Student: The binder covers a surface of helices and strands, along with the lysine-rich tail, on a thioesterase domain-containing protein from Bacillales.

The target is: MELNKAKTSSTFIDYMGFTSTMTDKFELDLSLQQHLLQDDGTIHPGVFSTMIDISMGATISVETKSFATTINLNLSFFDLSPREHYQAETKILNQEGKYVTAEGMIFSQDGVLIAKGIGTFKATPIKKG

The starting minibinder, 90 residues long, is: GTLTVYIDIVIIRHKDGSKTVKADIIIEDENGKIHKEYVELDLEPDDIGFDPSGFVAGIIGEFVFDDYPDLVKNADKIVVKVLGVKVVNQ

Predicted complex (target, then binder):
């Protein structure tokens, strides 16, 4: 059986253009794409909201071997000027039972803090078959 | 090299609002060798949604880091492809 490597995994995620790296931690990257810009040339803040949500959820899911559902996000945006490249990182702050609190940050390639968020997630265990 | 993970997802929606999510997983290592895995996720009626991206991330933690550490150690990049998502209502 030949595996189809070209099938779209998610149209929303494909539209944003995120790529991920997994070494000792989960990192999410974005290279600037023109369709993400607003009419005034700034990047839509929803791009960074999505980026932080994915980074937090994915980090929690990987580290706790779970499915992480977003309960809340609180976000601050510091710079919407277009940059060539962005990276999001997540730090798990606390876990009490199934509830996990995390902090996410987005930096541009030049080291500027673009956005910062804190959120709470429900982590549901994934069962091996 | 590149470690590629293919995931095929079936979501079963139950009448009480709970869901069972099943995934068939194919892991292709950098030499083209195939590893097959299977997982389930049980969601309660008050769980507010299911996003395949979060589920995929959990699968990576379960299999990429814990069950295939040698594949992860030798890989420069992990690529994940969701081949399909099918919904079945019960």
């Amino acid at each position: 059986m030949e595996l189809n490597k070209a099938k779209t995994s998610s149209t929303f995620i494909d539209y944003m253009g995120f790529t991920s790296t997994m070494t000792d931690k989960f990192e999410l990257d974005l290279s600037l794409q023109q369709h993400l810009l607003q009419d005034d040339g700034t990047i839509h803040p929803g791009v960074f909201s999505t980026m932080i949500d994915i980074s937090m959820g994915a980090t929690i899911s990987v580290e706790t071997k779970s499915f992480a559902t977003t309960i809340n996000l609180n976000l601050s945006f510091f710079d919407l000027s277009p940059r060539e490249h962005y990276q999001a990182e997540t730090k798990i702050l606390n876990q009490e039972g199934k509830y996990v609190t995390a902090e996410g940050m987005i930096f541009s390639q030049d080291g500027v803090l673009i956005a910062k968020g804190i959120g709470t997630f429900k982590a549901t265990p994934i069962k091996k078959g | 090299g590149t470690l590629t993970v293919y995931i095929d997802i079936v979501i079963i929606r139950h009448k009480d609002g709970s869901k069972t999510v099943k995934a068939d997983i194919i892991i292709e290592d950098e030499n083209g060798k195939i590893h097959k895995e299977y997982v389930e996720l049980d969601l309660e009626p008050d769980d507010i949604g299911f996003d395949p991206s979060g589920f995929v991330a959990g699968i990576i933690g379960e299999f990429v880091f814990d069950d295939y550490p040698d594949l992860v150690k030798n890989a420069d990049k992990i690529v994940v492809k969701v081949l399909g998502v099918k919904v079945v209502n019960q």

How should I read the comparisons?

Tutor: Each step mutates the running best and is compared with it. All the structures and effects on binding come from computation, not measurement.

Student: The first step is L41V. Binder Leu41, in strand 3, rests against target Phe67 and Thr124. What happens?

Tutor: Predicted binding is essentially unchanged, so the start remains the running best. The pose shifts, and Val41 keeps Thr124 but loses Phe67, which suggests some slack here.

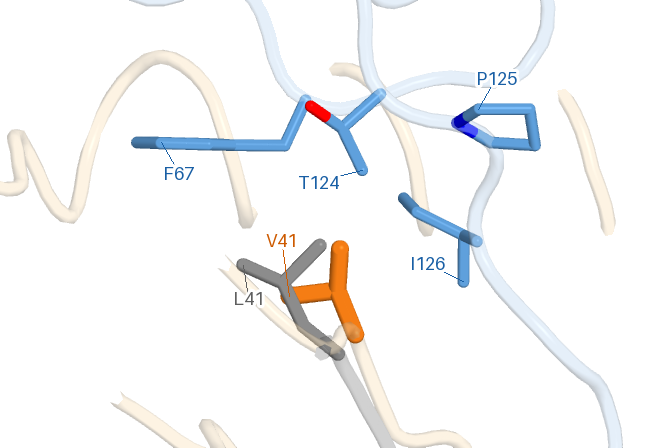
L41V is shown with the old side chain gray, the new one orange, and target Phe67, Thr124, Pro125 and Ile126 blue. Dashes in these pictures mark polar contacts in a single prediction; the text counts only contacts that most of the models share.

Student: What about V39Q/L41M/E62Q? Besides changing Leu41, it replaces binder Val39, which touches target Ile126, and Glu62, which lies against target Lys65 and forms a salt bridge with Lys128.

Tutor: Predicted binding is reduced, and the variant is dropped. No reliable pose emerges, so lost nonpolar contact and charge pairing are only possible explanations.

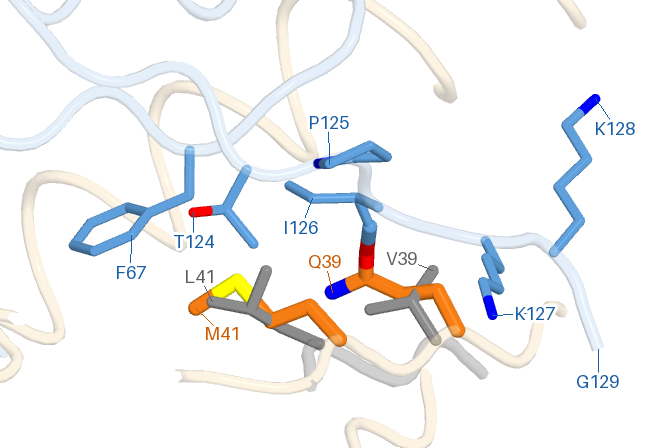
L41M and V39Q are shown with target Phe67 and Thr124 through Gly129.

Student: In D46W/K81D, binder Asp46 gives up a salt bridge to target Lys122, while binder Lys81 only grazes target Ala6. Does that matter?

Tutor: The pair is predicted to be neutral and is not kept. Both new residues just brush those partners, and binder Phe65 and Ile78 gain contact with target Met1. That salt bridge seems dispensable.

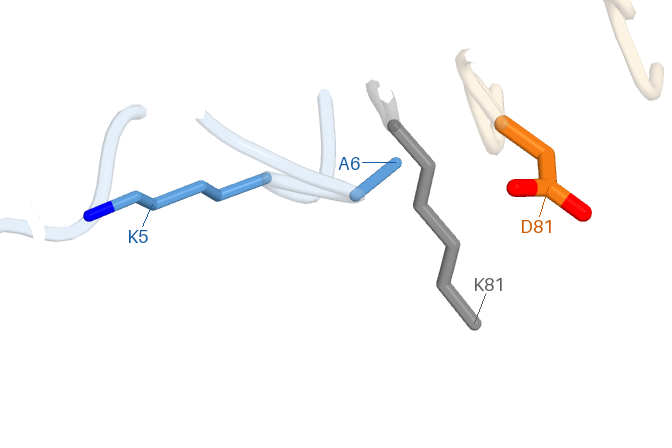
K81D is shown near target Lys5 and Ala6.

Student: And D47W/D66Q/V82H? Binder Asp47 and Asp66 form salt bridges with target Lys122 and Lys65 respectively, and binder Val82 skims target Lys7 and Thr8.

Tutor: This is expected to be a much weaker binder. It has no dependable pose. Removing both acids from the lysines may be costly, but no single mutation can be blamed.

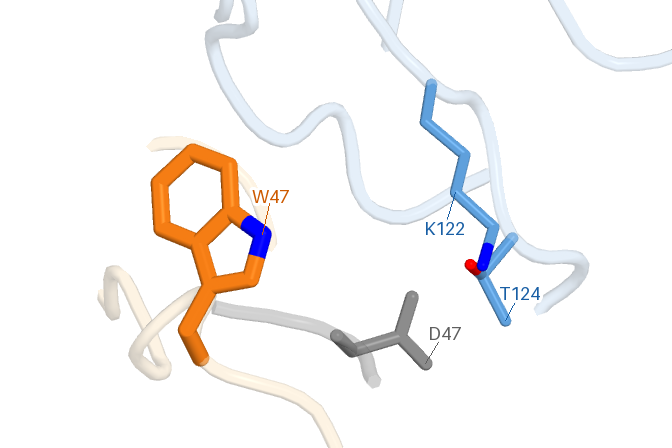
D47W is laid onto the earlier design's pose beside target Lys122 and Thr124.

Student: L83K changes a binder loop residue with no consistent target contact. What follows?

Tutor: Predicted binding stays about level, and we keep the start. Binder Val72 and Ile78 pick up contacts at the target's N terminus, but Lys83 finds no lasting partner, which may be why little changes.

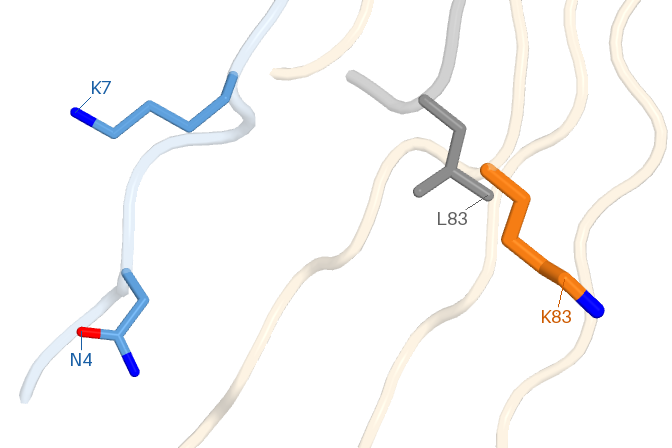
L83K is shown near target Asn4 and Lys7.

Student: Next is L43H/F50L/D66S. Binder Leu43 and Phe50 both lean on target Phe67, Leu43 also meets target Thr124, and binder Asp66 pairs with target Lys65.

Tutor: The combination is predicted to be severely damaging. The binder cannot be placed with confidence, though a polar histidine and a smaller leucine could plausibly spoil the nonpolar cover over Phe67.

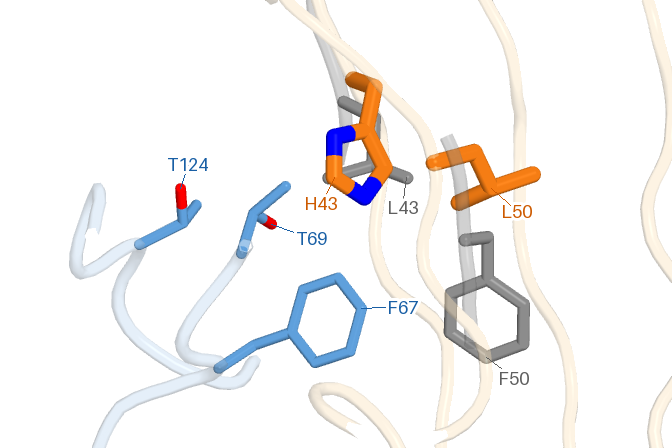
L43H and F50L are shown with target Phe67, Thr69 and Thr124.

Student: E28R/L43P/I48M changes Leu43 again. Binder Glu28, in strand 2, has no regular target partner, and binder Ile48 touches target Thr69 from a loop.

Tutor: Predicted binding is greatly reduced, again without a trustworthy pose. Proline lacks a backbone NH and could disrupt strand 3, although its effect is not isolated.

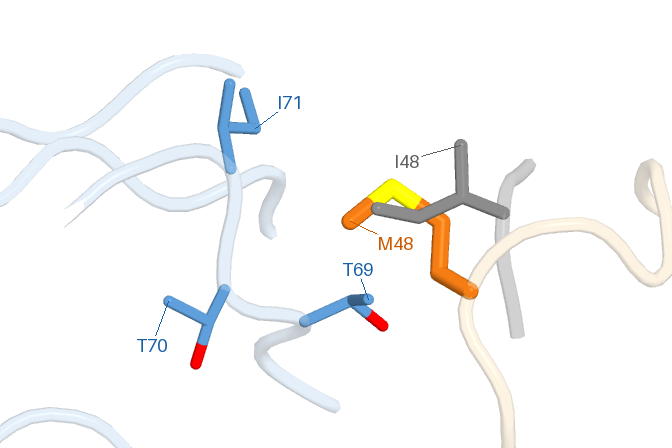
I48M is shown beside target Thr69, Thr70 and Ile71.

Student: How about D42R/F65Y? Binder Asp42 forms a salt bridge with target Lys127, and binder Phe65, in helix 1, sits against target Met22 and Val62.

Tutor: These are predicted to be tolerated, with no gain, so the start stands. Arg42 loses the bridge, Tyr65 retains only Met22, and binder Glu44 loses its bridge to target Lys122. The contacts don't explain why this costs so little.

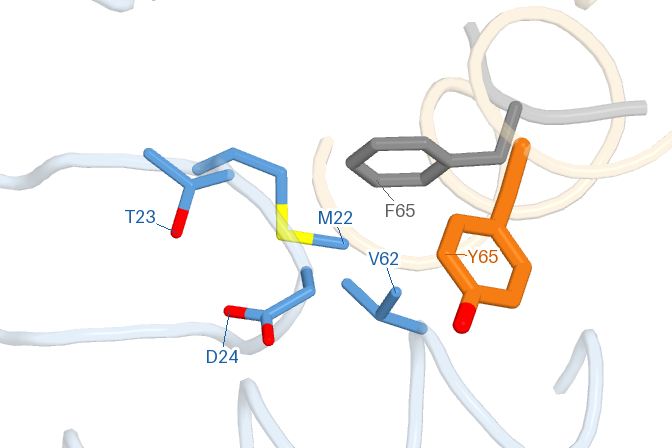
F65Y is shown with target Met22, Thr23, Asp24 and Val62.

Student: G54F puts a large ring into helix 1, where binder Gly54 makes a backbone hydrogen bond to target Ser61. How does it fare?

Tutor: Predicted binding is improved, making this the running best. Phe54 keeps the hydrogen bond and nestles against target Ile54, Gly57, Ala58 and Phe67. The small glycine and alanine probably leave a hollow that the ring fills, burying nonpolar surface. Binder Phe65 and Ile78 also reach target Met1.

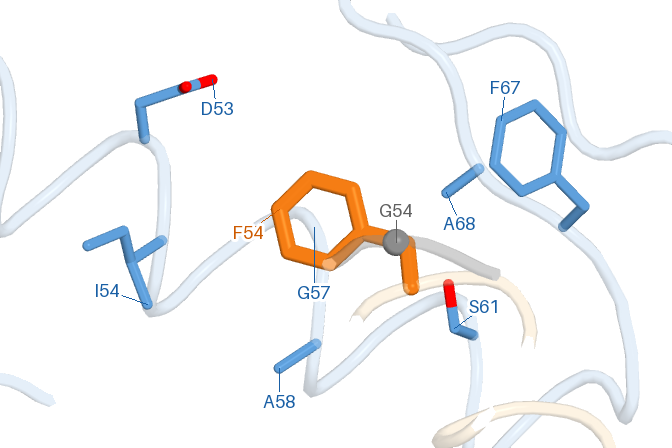
G54F is shown among target Asp53, Ile54, Gly57, Ala58, Ser61, Phe67 and Ala68.

Student: On that background comes S53I/F63V, both in helix 1. Binder Ser53 hardly reaches target Thr8, and binder Phe63 lies along target Lys128.

Tutor: The pair is predicted to be beneficial, and both are carried forward. Binder Ile53 meets target Ile54, while Val63 still touches Lys128. Binder Phe54 adds target Asp53, and binder Asp66 bridges to Lys128. A wider nonpolar patch is a plausible reason, but either mutation could contribute.

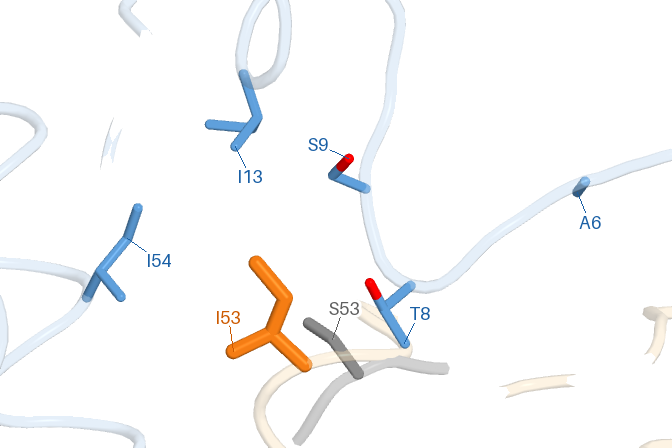
S53I is shown with target Ala6, Thr8, Ser9, Ile13 and Ile54.

Student: E62R reverses a charge where binder Glu62 rests against target Lys65 and Lys128. What does that do?

Tutor: It is predicted to be neutral, so Glu62 stays. Arg62 keeps both contacts and hydrogen-bonds to the backbone of target Ile126. Lys128 trades its salt bridge with binder Asp66 for one with binder Glu37, so gains and losses may cancel.

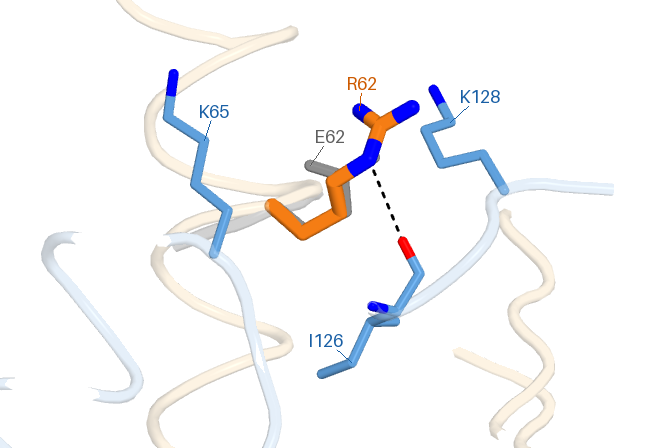
E62R is shown with target Lys65, Ile126 and Lys128.

Student: Then L41A/A57L/I60Y? Binder Leu41 contacts target Phe67 and Thr124, binder Ala57 touches target Ala58, and binder Ile60 has no persistent partner.

Tutor: A far weaker binder is expected. Leu57 reaches target Phe26, Ala58 and Val62, and Tyr60 meets target Met1 and Met22. However, Ala41 makes only faint contact, and binder Phe65 loses Met22 and Val62. The larger helix residues may displace a useful neighbor.

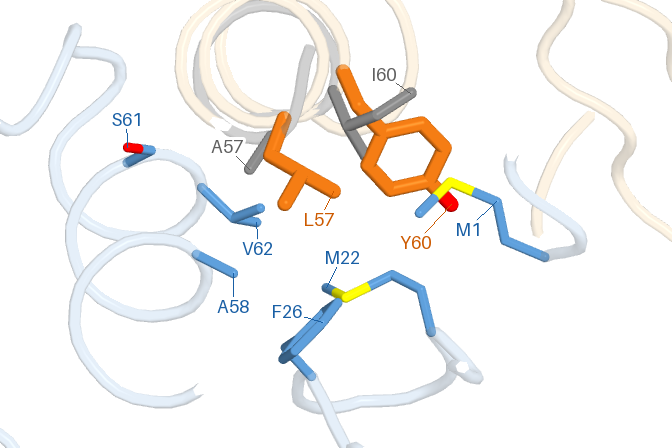
A57L and I60Y are shown with target Met1, Met22, Phe26, Ala58, Ser61 and Val62.

Student: In F50M/I78Q, binder Phe50 sits on target Phe67, while binder Ile78, in strand 4, has no stable contact in the running best.

Tutor: Together they are predicted to be strongly deleterious. Yet Met50 still touches Phe67, and Gln78 meets target Met1 and makes a backbone hydrogen bond with target Glu2. Binder Asp66 loses its Lys128 bridge, but the contacts hardly explain the drop. Aromatic packing or the binder's own fold might suffer.

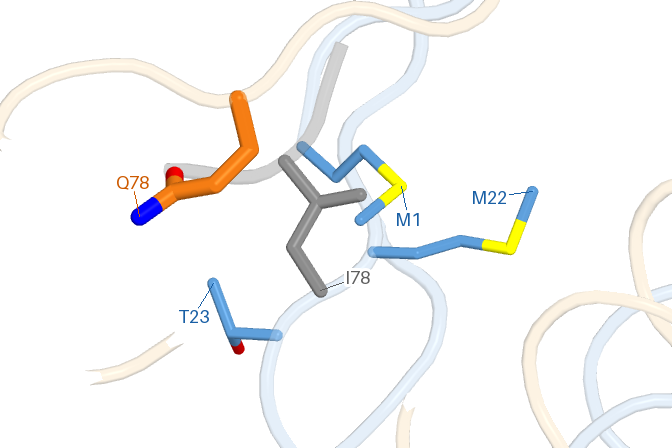
I78Q is shown near target Met1, Met22 and Thr23.

Student: What of A57H/G58F? Binder Ala57 faces target Ala58, and binder Gly58 lightly brushes target Ser61, Val62, Lys65, Ser66 and Ile126.

Tutor: Predicted binding is sharply reduced. His57 hydrogen-bonds to target Thr8, and Phe58 presses on target Ser61, Lys65, Ser66, Phe67 and Ile126. But the pose shifts: binder Leu43 leaves Phe67, and binder Phe54 loses its bond to Ser61. This helix face probably lies too close to the target for such bulk.

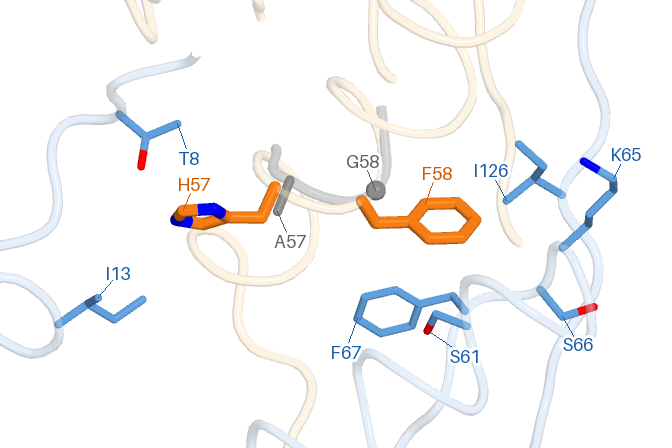
G58F and A57H are shown with the old binder laid onto the new pose, near target Thr8, Ser61, Phe67 and Ile126.

Student: Now D46E/D51N/I60M. Binder Asp46 and Ile60 currently lack consistent target contacts, and binder Asp51 just grazes target Phe67.

Tutor: This set is predicted to be advantageous and becomes the running best. Met60 reaches target Met22, while Glu46 and Asn51 add no contacts. Binder Asp47 settles against target Lys122, though binder Asp66 and Asp67 lose contacts with target Lys128. Flexible methionine may suit the nonpolar patch, but the credit belongs to the set.

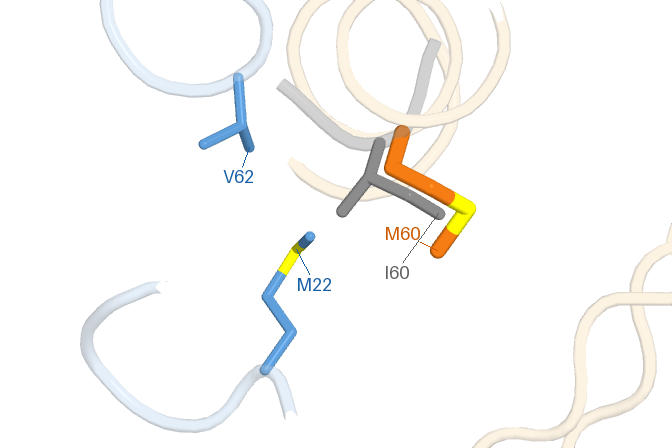
I60M is shown beside target Met22 and Val62.

Student: What happens with F54T/G58A/V82A? Binder Phe54 spans target Asp53, Ile54, Gly57, Ala58 and Phe67, whereas binder Gly58 and Val82 make only glancing contacts.

Tutor: The variant is expected to be a weaker binder. Thr54 touches target Gly57, Phe67 and Ala68 but lacks the Ser61 bond. Binder Ala58 meets target Ser66 and Ile126, and Ala82 has no firm partner. Losing the ring is a likely cause, given what G54F does alone.

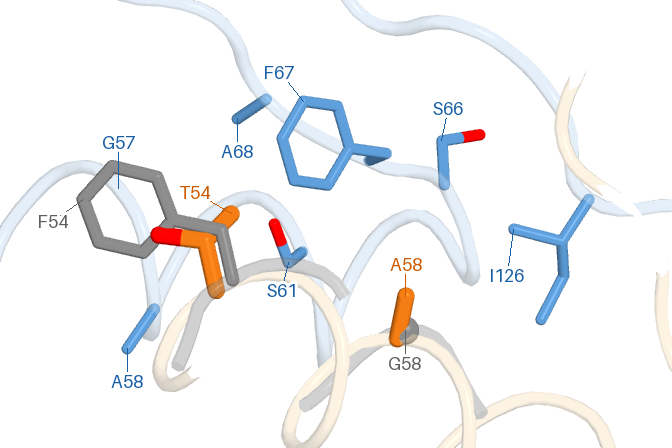
F54T and G58A are shown with target Gly57, Ala58, Ser61, Ser66, Phe67, Ala68 and Ile126.

Student: And D42W/F54W, which replaces binder Asp42, the partner of target Lys127, and enlarges that same ring?

Tutor: That is predicted to be highly damaging. Trp54 keeps the phenylalanine's contacts, adds target Ala68 and Thr69, and hydrogen-bonds to the backbone of target Ile54. Trp42 loses the salt bridge, but so does Arg42 in a tolerated variant. The contacts leave the result unexplained; tryptophan may be too bulky at either site.

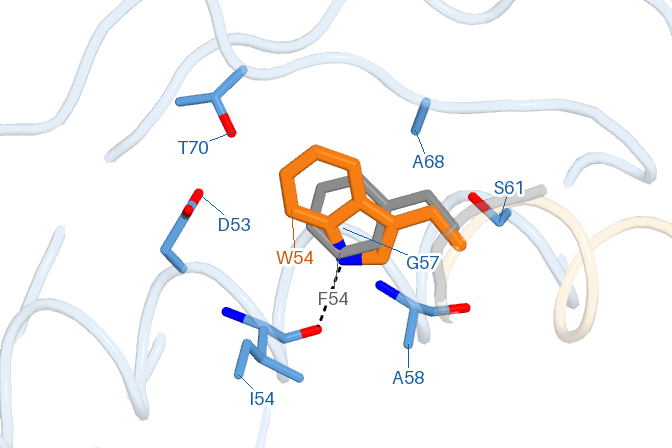
F54W is shown among target Asp53, Ile54, Gly57, Ala58, Ser61, Ala68 and Thr70.

Student: In D66N/K81E, binder Asp66 has a salt bridge to target Lys65, and binder Lys81 has no steady partner. What is the effect?

Tutor: Predicted binding is about unchanged, and neither mutation is kept. Asn66 hydrogen-bonds to Lys65, which may stand in for the charge pair.

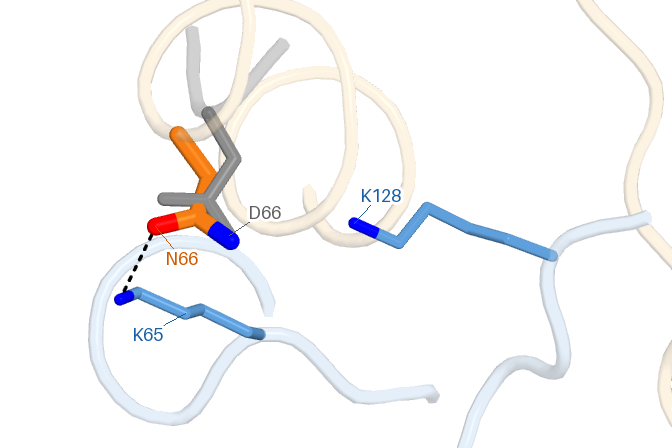
D66N is shown with target Lys65 and Lys128.

Student: Which design is best overall?

Tutor: The one carrying D46E/D51N/S53I/G54F/I60M/F63V, which is expected to be a much stronger binder than the start.

Its sequence is: GTLTVYIDIVIIRHKDGSKTVKADIIIEDENGKIHKEYVELDLEPEDIGFNPIFFVAGIMGEVVFDDYPDLVKNADKIVVKVLGVKVVNQ

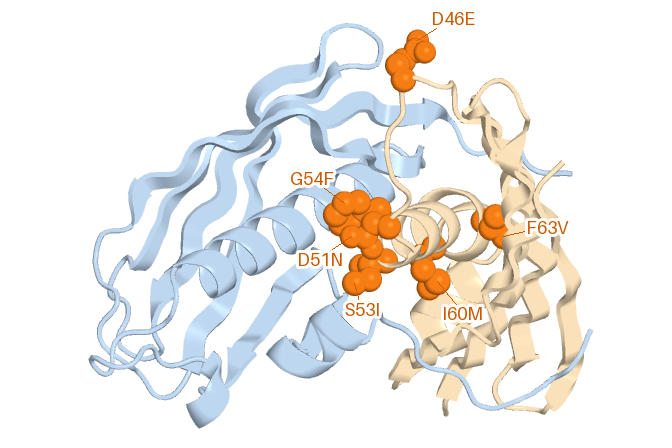
The final complex is shown with the target pale blue, the binder pale orange, and side chains that differ from the start as orange spheres.

Student: So what does this target want from a binder?

Tutor: The predictions favor nonpolar side chains of fitting size. The clearest case is binder Phe54, over target Gly57 and Ala58. Binder Leu41, Leu43, Phe50 and Phe55 join it around target Phe67, binder Ile53 meets target Ile54, and binder Met60 and Phe65 cover target Met22. Binder Tyr38 and Glu40 make backbone hydrogen bonds with the target's tail, and acidic side chains meet its lysines, although those at binder positions 42, 46, 62 and 66 each appear replaceable.

They also favor keeping binder positions 57 and 58 small. They argue against threonine or tryptophan at 54, histidine or proline at 43, losing the ring at 50, and removing the acids at 47 and 66 together, though all these warnings come from combined mutations. Added bulk looks useful where it fills space and leaves the neighboring contacts in place.